Side-chain swaps in a nanobody against very short patch repair endonuclease

The target was very short patch repair endonuclease from Eubacteriales: MRYRKNYKKLPGTPDIAITKYRIAIFCDSEFFHGYNWEIKKQKLGHNREYWIKKIERNMARDRENNFKLIAMDWIPMHFWGQEIQKHTGECVQAVEDLIFELQMSQFDVMISGTRDYIEDIKL

The starting nanobody, numbered sequentially rather than by an antibody scheme, was: QVQLQESGGGLVQAGGSLRLSCVASGRISSSDLMVWFRQAPGKERKFVAAIQDGDTLYAESVKGRFTISRDNAKNTVHLQMNSLKPEDTAVYYCHSILRGPPSSYWGKGTQVTVSS

All structures and binding changes here were predicted by a computational model, not measured.

The first mutant carried three swaps in the binder: Leu33Thr, Ala50Ser and Gln52Glu. Leu33 had lain against target Asn66, Phe67 and Ile70, Ala50 against Phe67, and Gln52 against Arg63 and Phe67, with a hydrogen bond to Asn66. Computed binding went down, and the starting design remained the template, the best design so far. Thr33 and Ser50 only grazed the target, while Glu52 took over binder Asp53's salt bridge to target Arg63. Weaker hydrophobic contact may have been the cost.

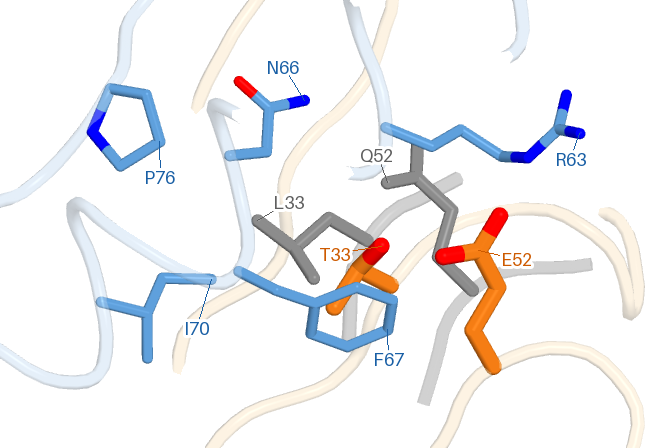
Gln52Glu and Leu33Thr near target Arg63, Asn66, Phe67 and Ile70, with old side chains gray, new ones orange and target residues blue. These views use one predicted model apiece and draw its polar contacts as dashes; the text goes by what most predictions agree on, which may be fewer bonds.

Pro102Gly changed a CDR3 proline that only brushed target Ala94. Computed binding held steady, so the template stayed. Glycine made the same faint contact, suggesting that the ring contributed little in this setting.

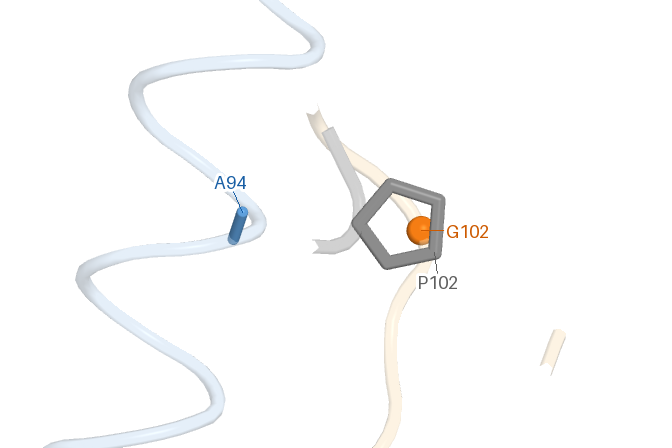
Pro102Gly beside target Ala94.

In CDR2, Thr56Asn replaced a residue at the fringe of target Phe67. The mutant was a comparable predicted binder and was not kept. Asparagine stayed just as peripheral, which probably explained the indifference.

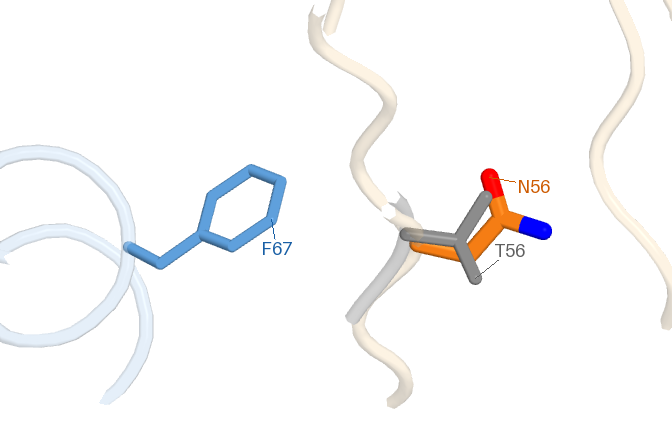
Thr56Asn beside target Phe67.

Ser103Gln lengthened a CDR3 side chain that rested on target Phe79. Computed binding hardly moved, and the swap was dropped. Glutamine found no lasting partner, so the serine's contact appeared dispensable.

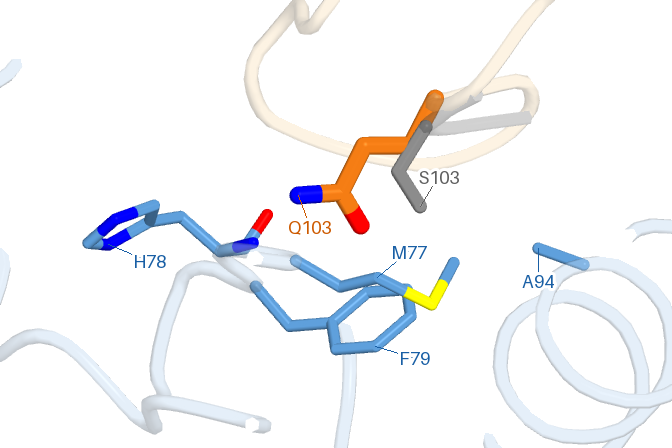
Ser103Gln with target Met77, His78, Phe79 and Ala94.

Ala50Phe put an aromatic ring where a CDR2 methyl group had met target Phe67. This was a far poorer predicted binder. The ring reached both Phe67 and Ile70, but binder Leu33 lost Phe67 and binder Gln52 lost its hydrogen bond to target Asn66. The extra bulk probably crowded its neighbors.

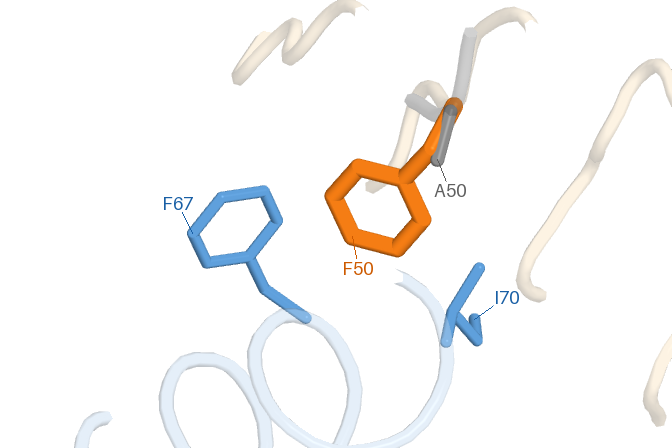
Ala50Phe with target Phe67 and Ile70.

Gln52His, Leu98Phe and Ser104Tyr came together. Gln52 had engaged target Arg63, Asn66 and Phe67, while in CDR3 Leu98 skimmed target His78 and Ser104 skimmed target Met77 and Leu98. Computed binding was essentially unchanged, as was the template. His52 kept Arg63 and Phe67 without the Asn66 hydrogen bond, Phe98 remained marginal, and Tyr104 settled against target Ile75 and Leu98. Gains and losses may have cancelled.

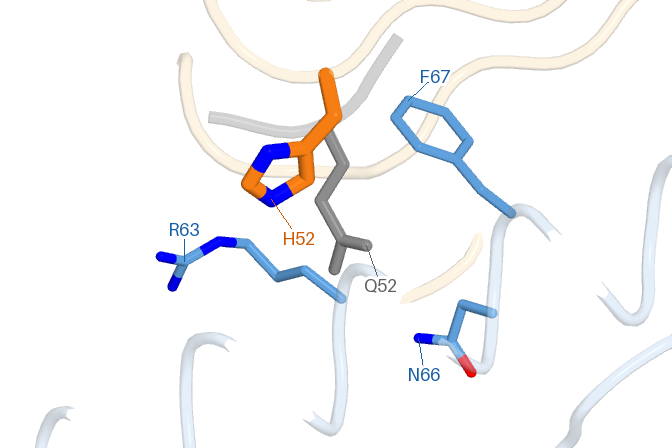
Gln52His with target Arg63, Asn66 and Phe67.

Another mutant combined Leu33Gln, Arg99Tyr and Pro101Asn. Leu33 had covered target Asn66, Phe67 and Ile70. Arg99 had formed salt bridges to target Asp28 and Asp62 and lain along His78 and Trp80, and Pro101 had met target Phe79, Glu83, Glu90 and Cys91. Down went computed binding. Gln33 kept Phe67 and Ile70, and Tyr99 kept His78 and Trp80, but the salt bridges vanished and Asn101 only brushed Glu83. Losing the charge pairing was one plausible cause.

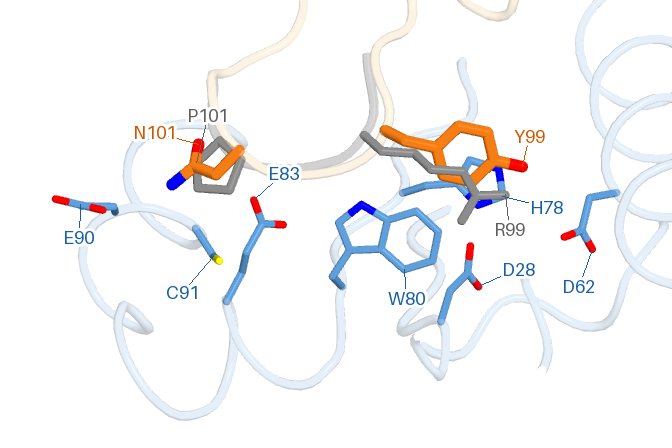
Arg99Tyr and Pro101Asn with target Asp28, Asp62, His78, Trp80, Glu83, Glu90 and Cys91.

Thr56Leu and Leu98Gln altered residues that grazed target Phe67 and His78, respectively, and Gly100Leu altered one that made a backbone hydrogen bond with His78. The result was a similar predicted binder, and it was set aside. Leu56 stayed marginal, Gln98 had no stable contact, and Leu100 exchanged the hydrogen bond for contact with target Tyr35 and Trp80. Binder Pro101 slipped off target Phe79 as Pro102 moved onto it, apparently an even trade.

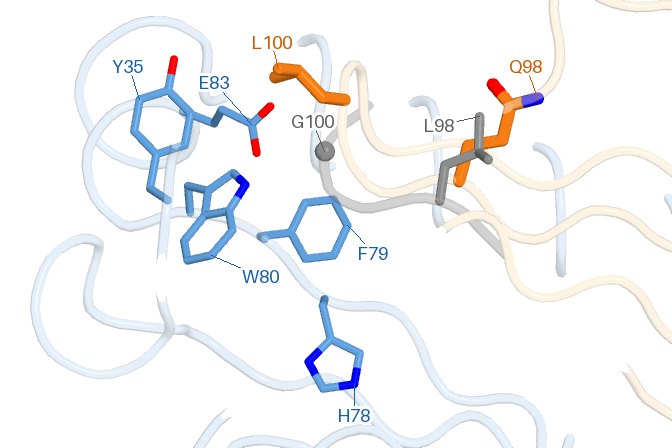
Gly100Leu and Leu98Gln with target Tyr35, His78, Phe79, Trp80 and Glu83.

Asp55Ser, Gly100Asp and Ser103Lys were made together. Asp55 had touched target Phe67, Gly100 had bonded to the backbone of target His78, and Ser103 had touched target Phe79. Computed binding went up, and this mutant became the template. Ser55 kept Phe67, Lys103 had no regular partner, and Asp100 hydrogen-bonded to target Trp80, despite lying near the like-charged Glu83. Binder Leu33, Ile97 and Pro102 gained target Pro76, Ile75 and Phe79, respectively, while Pro101 let go. Similar shifts had come with the previous mutant, so the new hydrogen bond or the changes in charge may have mattered more.

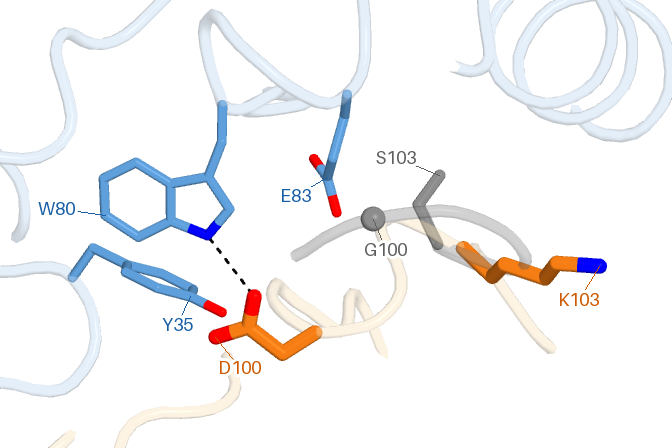
Gly100Asp and Ser103Lys near target Tyr35, Trp80 and Glu83, with the old binder laid onto the new pose.

Val35Ile, Ile51Tyr and Ser55Trp enlarged a CDR1 residue touching target Ile70 and two CDR2 residues that grazed and touched target Phe67, respectively. Computed binding stayed level, and none was retained. Ile35 and Tyr51 repeated the old contacts, and Trp55 added target Arg63. Binder Leu33 lost Phe67 and Ile97 lost target Pro76, perhaps offsetting any gain.

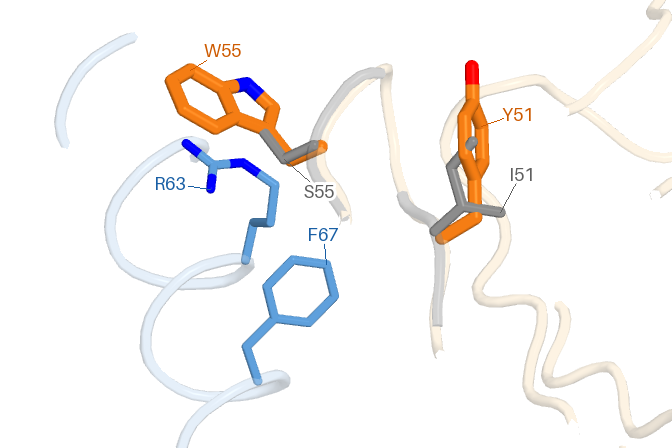
Ser55Trp and Ile51Tyr with target Arg63 and Phe67.

Leu33His, Ile97Tyr and Asp100Leu followed. Leu33 had spanned target Phe67, Ile70 and Pro76, Ile97 had rested on Ile75 and Pro76, and Asp100 had bonded to Trp80. Computed binding went down sharply. His33 retained only Ile70, Tyr97 moved to target Met77 and His78, bonding to the latter's backbone, and Leu100 touched Trp80 without a hydrogen bond. Disruption of the aliphatic contacts was a likely contributor, though no swap was isolated.

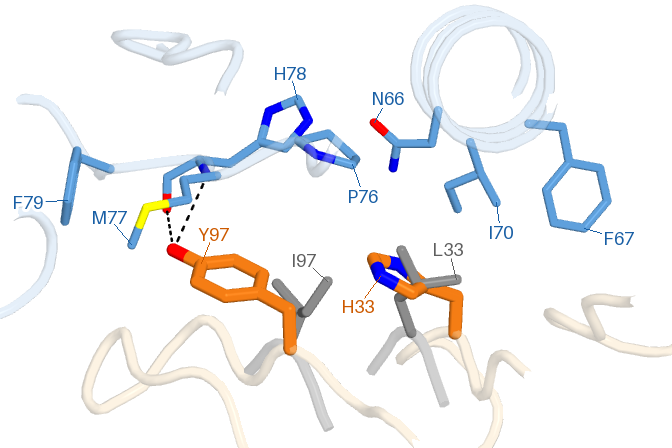
Leu33His and Ile97Tyr with target Asn66, Phe67, Ile70, Pro76, Met77, His78 and Phe79.

Ser55Lys, Leu57Tyr and Pro101Ser were tested as a group. Ser55 had touched target Phe67, Leu57 had touched Phe67 and Ala71, and Pro101 by now had no steady partner. The mutant was a better predicted binder and took over as template. Lys55 stretched along target Arg63 and Phe67, Tyr57 kept the leucine's partners, and Ser101 grazed target Glu83, which was no longer close to binder Asp100. Fuller cover of Phe67 or eased repulsion could have helped.

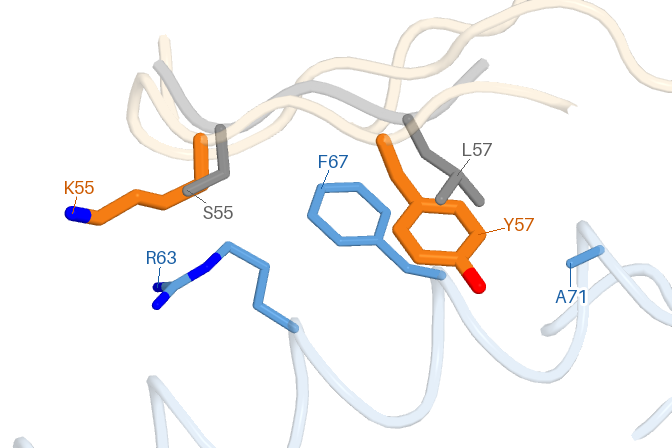
Leu57Tyr and Ser55Lys with target Arg63, Phe67 and Ala71.

Pro102Gly was then tried on this template, where the proline pressed against target Phe79, Glu83 and Ala94. Computed binding went up, and the glycine was carried forward. It only skimmed target Met77, His78, Phe79 and Ala94, and binder Asp53 lost its salt bridge to target Arg63, so the contacts did not explain the gain. Because the same swap had been neutral earlier, its value seemed to depend on the surrounding loop, which glycine may have relaxed.

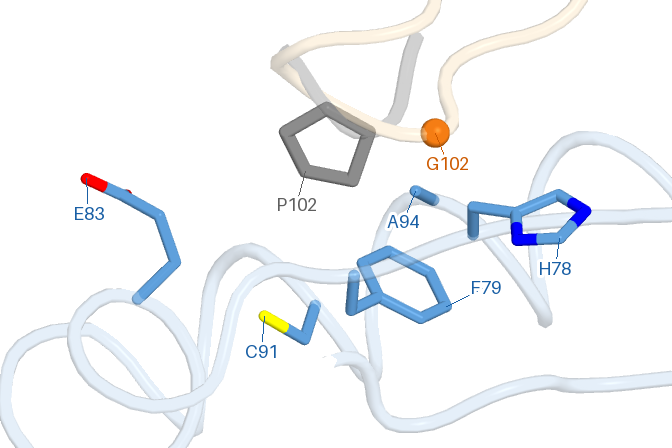
Pro102Gly with target His78, Phe79, Glu83, Cys91 and Ala94.

Ala50Val, Tyr57Gly and Asp100Asn changed residues that had met, in turn, target Phe67, Phe67 with Ala71, and Trp80. Little happened to computed binding, and the template stood. Val50 still touched Phe67, Gly57 nearly lost it, and Asn100 preserved the hydrogen bond to Trp80. Neither the ring at 57 nor the charge at 100 looked essential, although valine may have compensated.

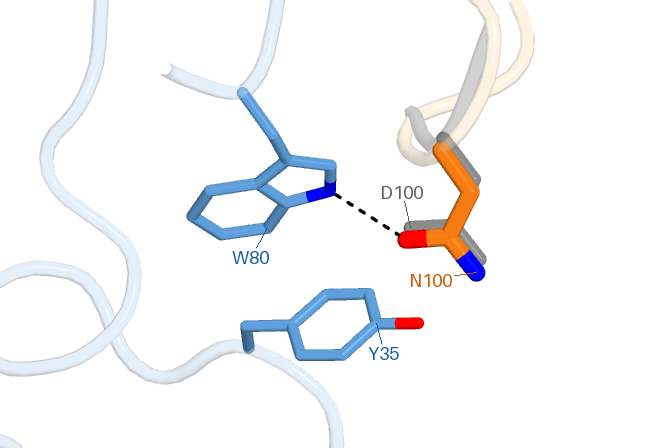
Asp100Asn with target Tyr35 and Trp80.

Leu33Asn, Ile97Leu and Arg99Lys made up another mutant. Leu33 had contacted target Asn66, Phe67, Ile70 and Pro76, Ile97 had contacted Ile75, and Arg99 had paired with Asp28 while lying along His78 and Trp80. It proved a much poorer predicted binder. Leu97 held Ile75 and added Pro76, but Asn33 scarcely reached the target and Lys99 kept only Trp80. Positive charge alone apparently could not reproduce arginine's contacts, though Asn33 may have shared the blame.

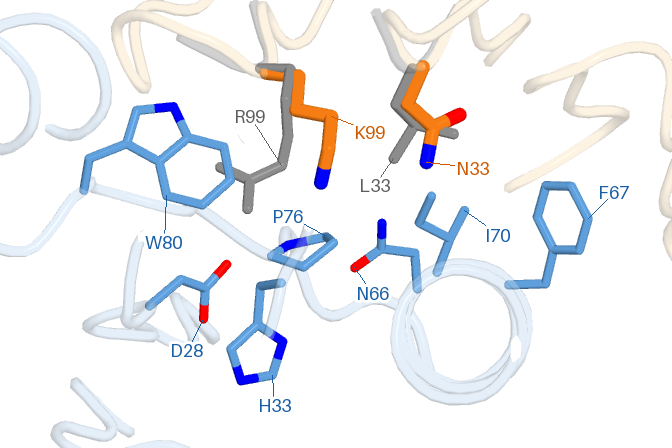
Arg99Lys and Leu33Asn with target Asp28, Asn66, Phe67, Ile70, Pro76 and Trp80.

Ala50Ser and Tyr57Gln changed residues on target Phe67, the tyrosine also touching Ala71, while Ser101Phe changed one that grazed target His78, Phe79 and Ala94. Computed binding went down. Ser50 and Gln57 still met Phe67, with Gln57 bonding to its backbone. Phe101 lay against target Glu83, His87, Glu90 and Cys91 and bonded to Glu83 through its backbone. Binder Asp100, however, lost its Trp80 bond and neared Glu83, a shift that may have outweighed the added contacts.

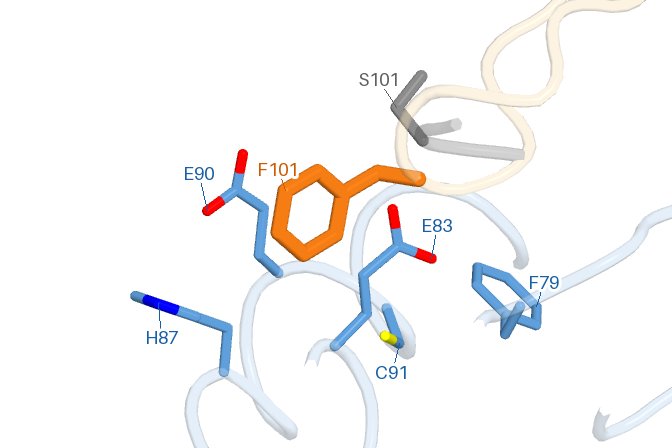
Ser101Phe with target Phe79, Glu83, His87, Glu90 and Cys91.

Thr56Arg, Arg99Thr and Asp100Glu were combined. Thr56 had brushed target Phe67, Arg99 had engaged target Asp28, His78 and Trp80, and Asp100 had bonded to Trp80. Computed binding went down steeply. Arg56 found no settled partner, Thr99 offered only a backbone hydrogen bond to Trp80, and Glu100 merely grazed Trp80 and Glu83. Losing the side-chain interactions at both 99 and 100 probably did the damage.

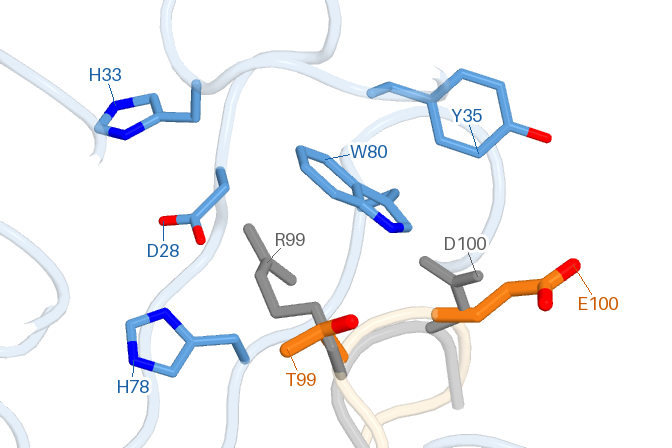
Arg99Thr and Asp100Glu with target Asp28, His33, Tyr35, His78 and Trp80.

Gly102Arg placed a long, charged side chain where glycine had skimmed target Met77, His78, Phe79 and Ala94. The mutant was a far poorer predicted binder. Arg102 lay against His78 and Phe79, but binder Leu33 lost target Pro76, and binder His95 and Ile97 lost target Ile75. The arginine may have wedged CDR3 away from this hydrophobic strand.

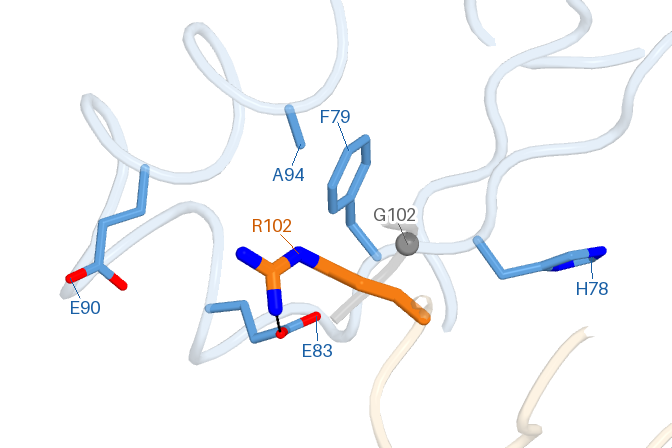
Gly102Arg with target His78, Phe79, Glu83, Glu90 and Ala94.

The best design was the template that emerged when Pro102Gly was repeated. It differed from the start by Asp55Lys, Leu57Tyr, Gly100Asp, Pro101Ser, Pro102Gly and Ser103Lys, and was a far better predicted binder, with a confidently modelled interface.

Its sequence was: QVQLQESGGGLVQAGGSLRLSCVASGRISSSDLMVWFRQAPGKERKFVAAIQDGKTYYAESVKGRFTISRDNAKNTVHLQMNSLKPEDTAVYYCHSILRDSGKSYWGKGTQVTVSS

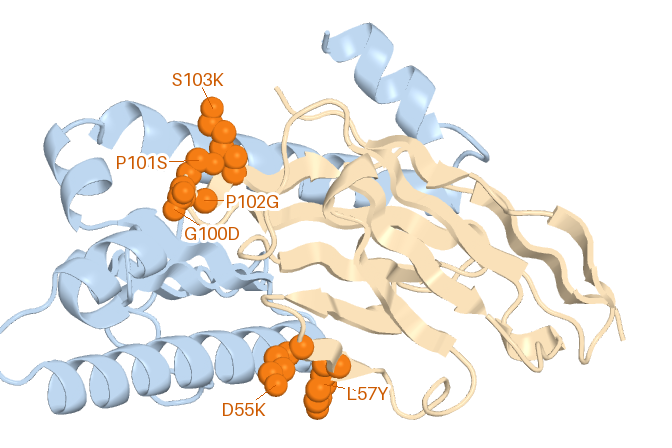
The final complex, with the target pale blue, the binder pale orange and side chains that differ from the start as orange spheres.

The predictions favored a close, largely hydrophobic fit over the target helix bearing Phe67 and Ile70, supplied by binder Leu33, Val35, Phe47 and a small nonpolar residue at 50. Gln52 added a hydrogen bond to target Asn66, and Lys55 and Tyr57 extended the cover, although 55 and 57 tolerated variety. Along the target strand from Ile75 to Trp80, the predictions favored aliphatic Ile97, an arginine at 99 reaching target Asp28, a short hydrogen-bond acceptor at 100 for Trp80, and glycine at 102 once the loop around it had changed. Binder positions 56, 98 and 103 appeared to matter little.

The clearest things to avoid were phenylalanine at 50 and arginine at 102, each of which sharply lowered computed binding on its own. Polar replacements for Leu33 and every replacement for Arg99 also appeared only in poorer predicted binders, though always alongside other swaps.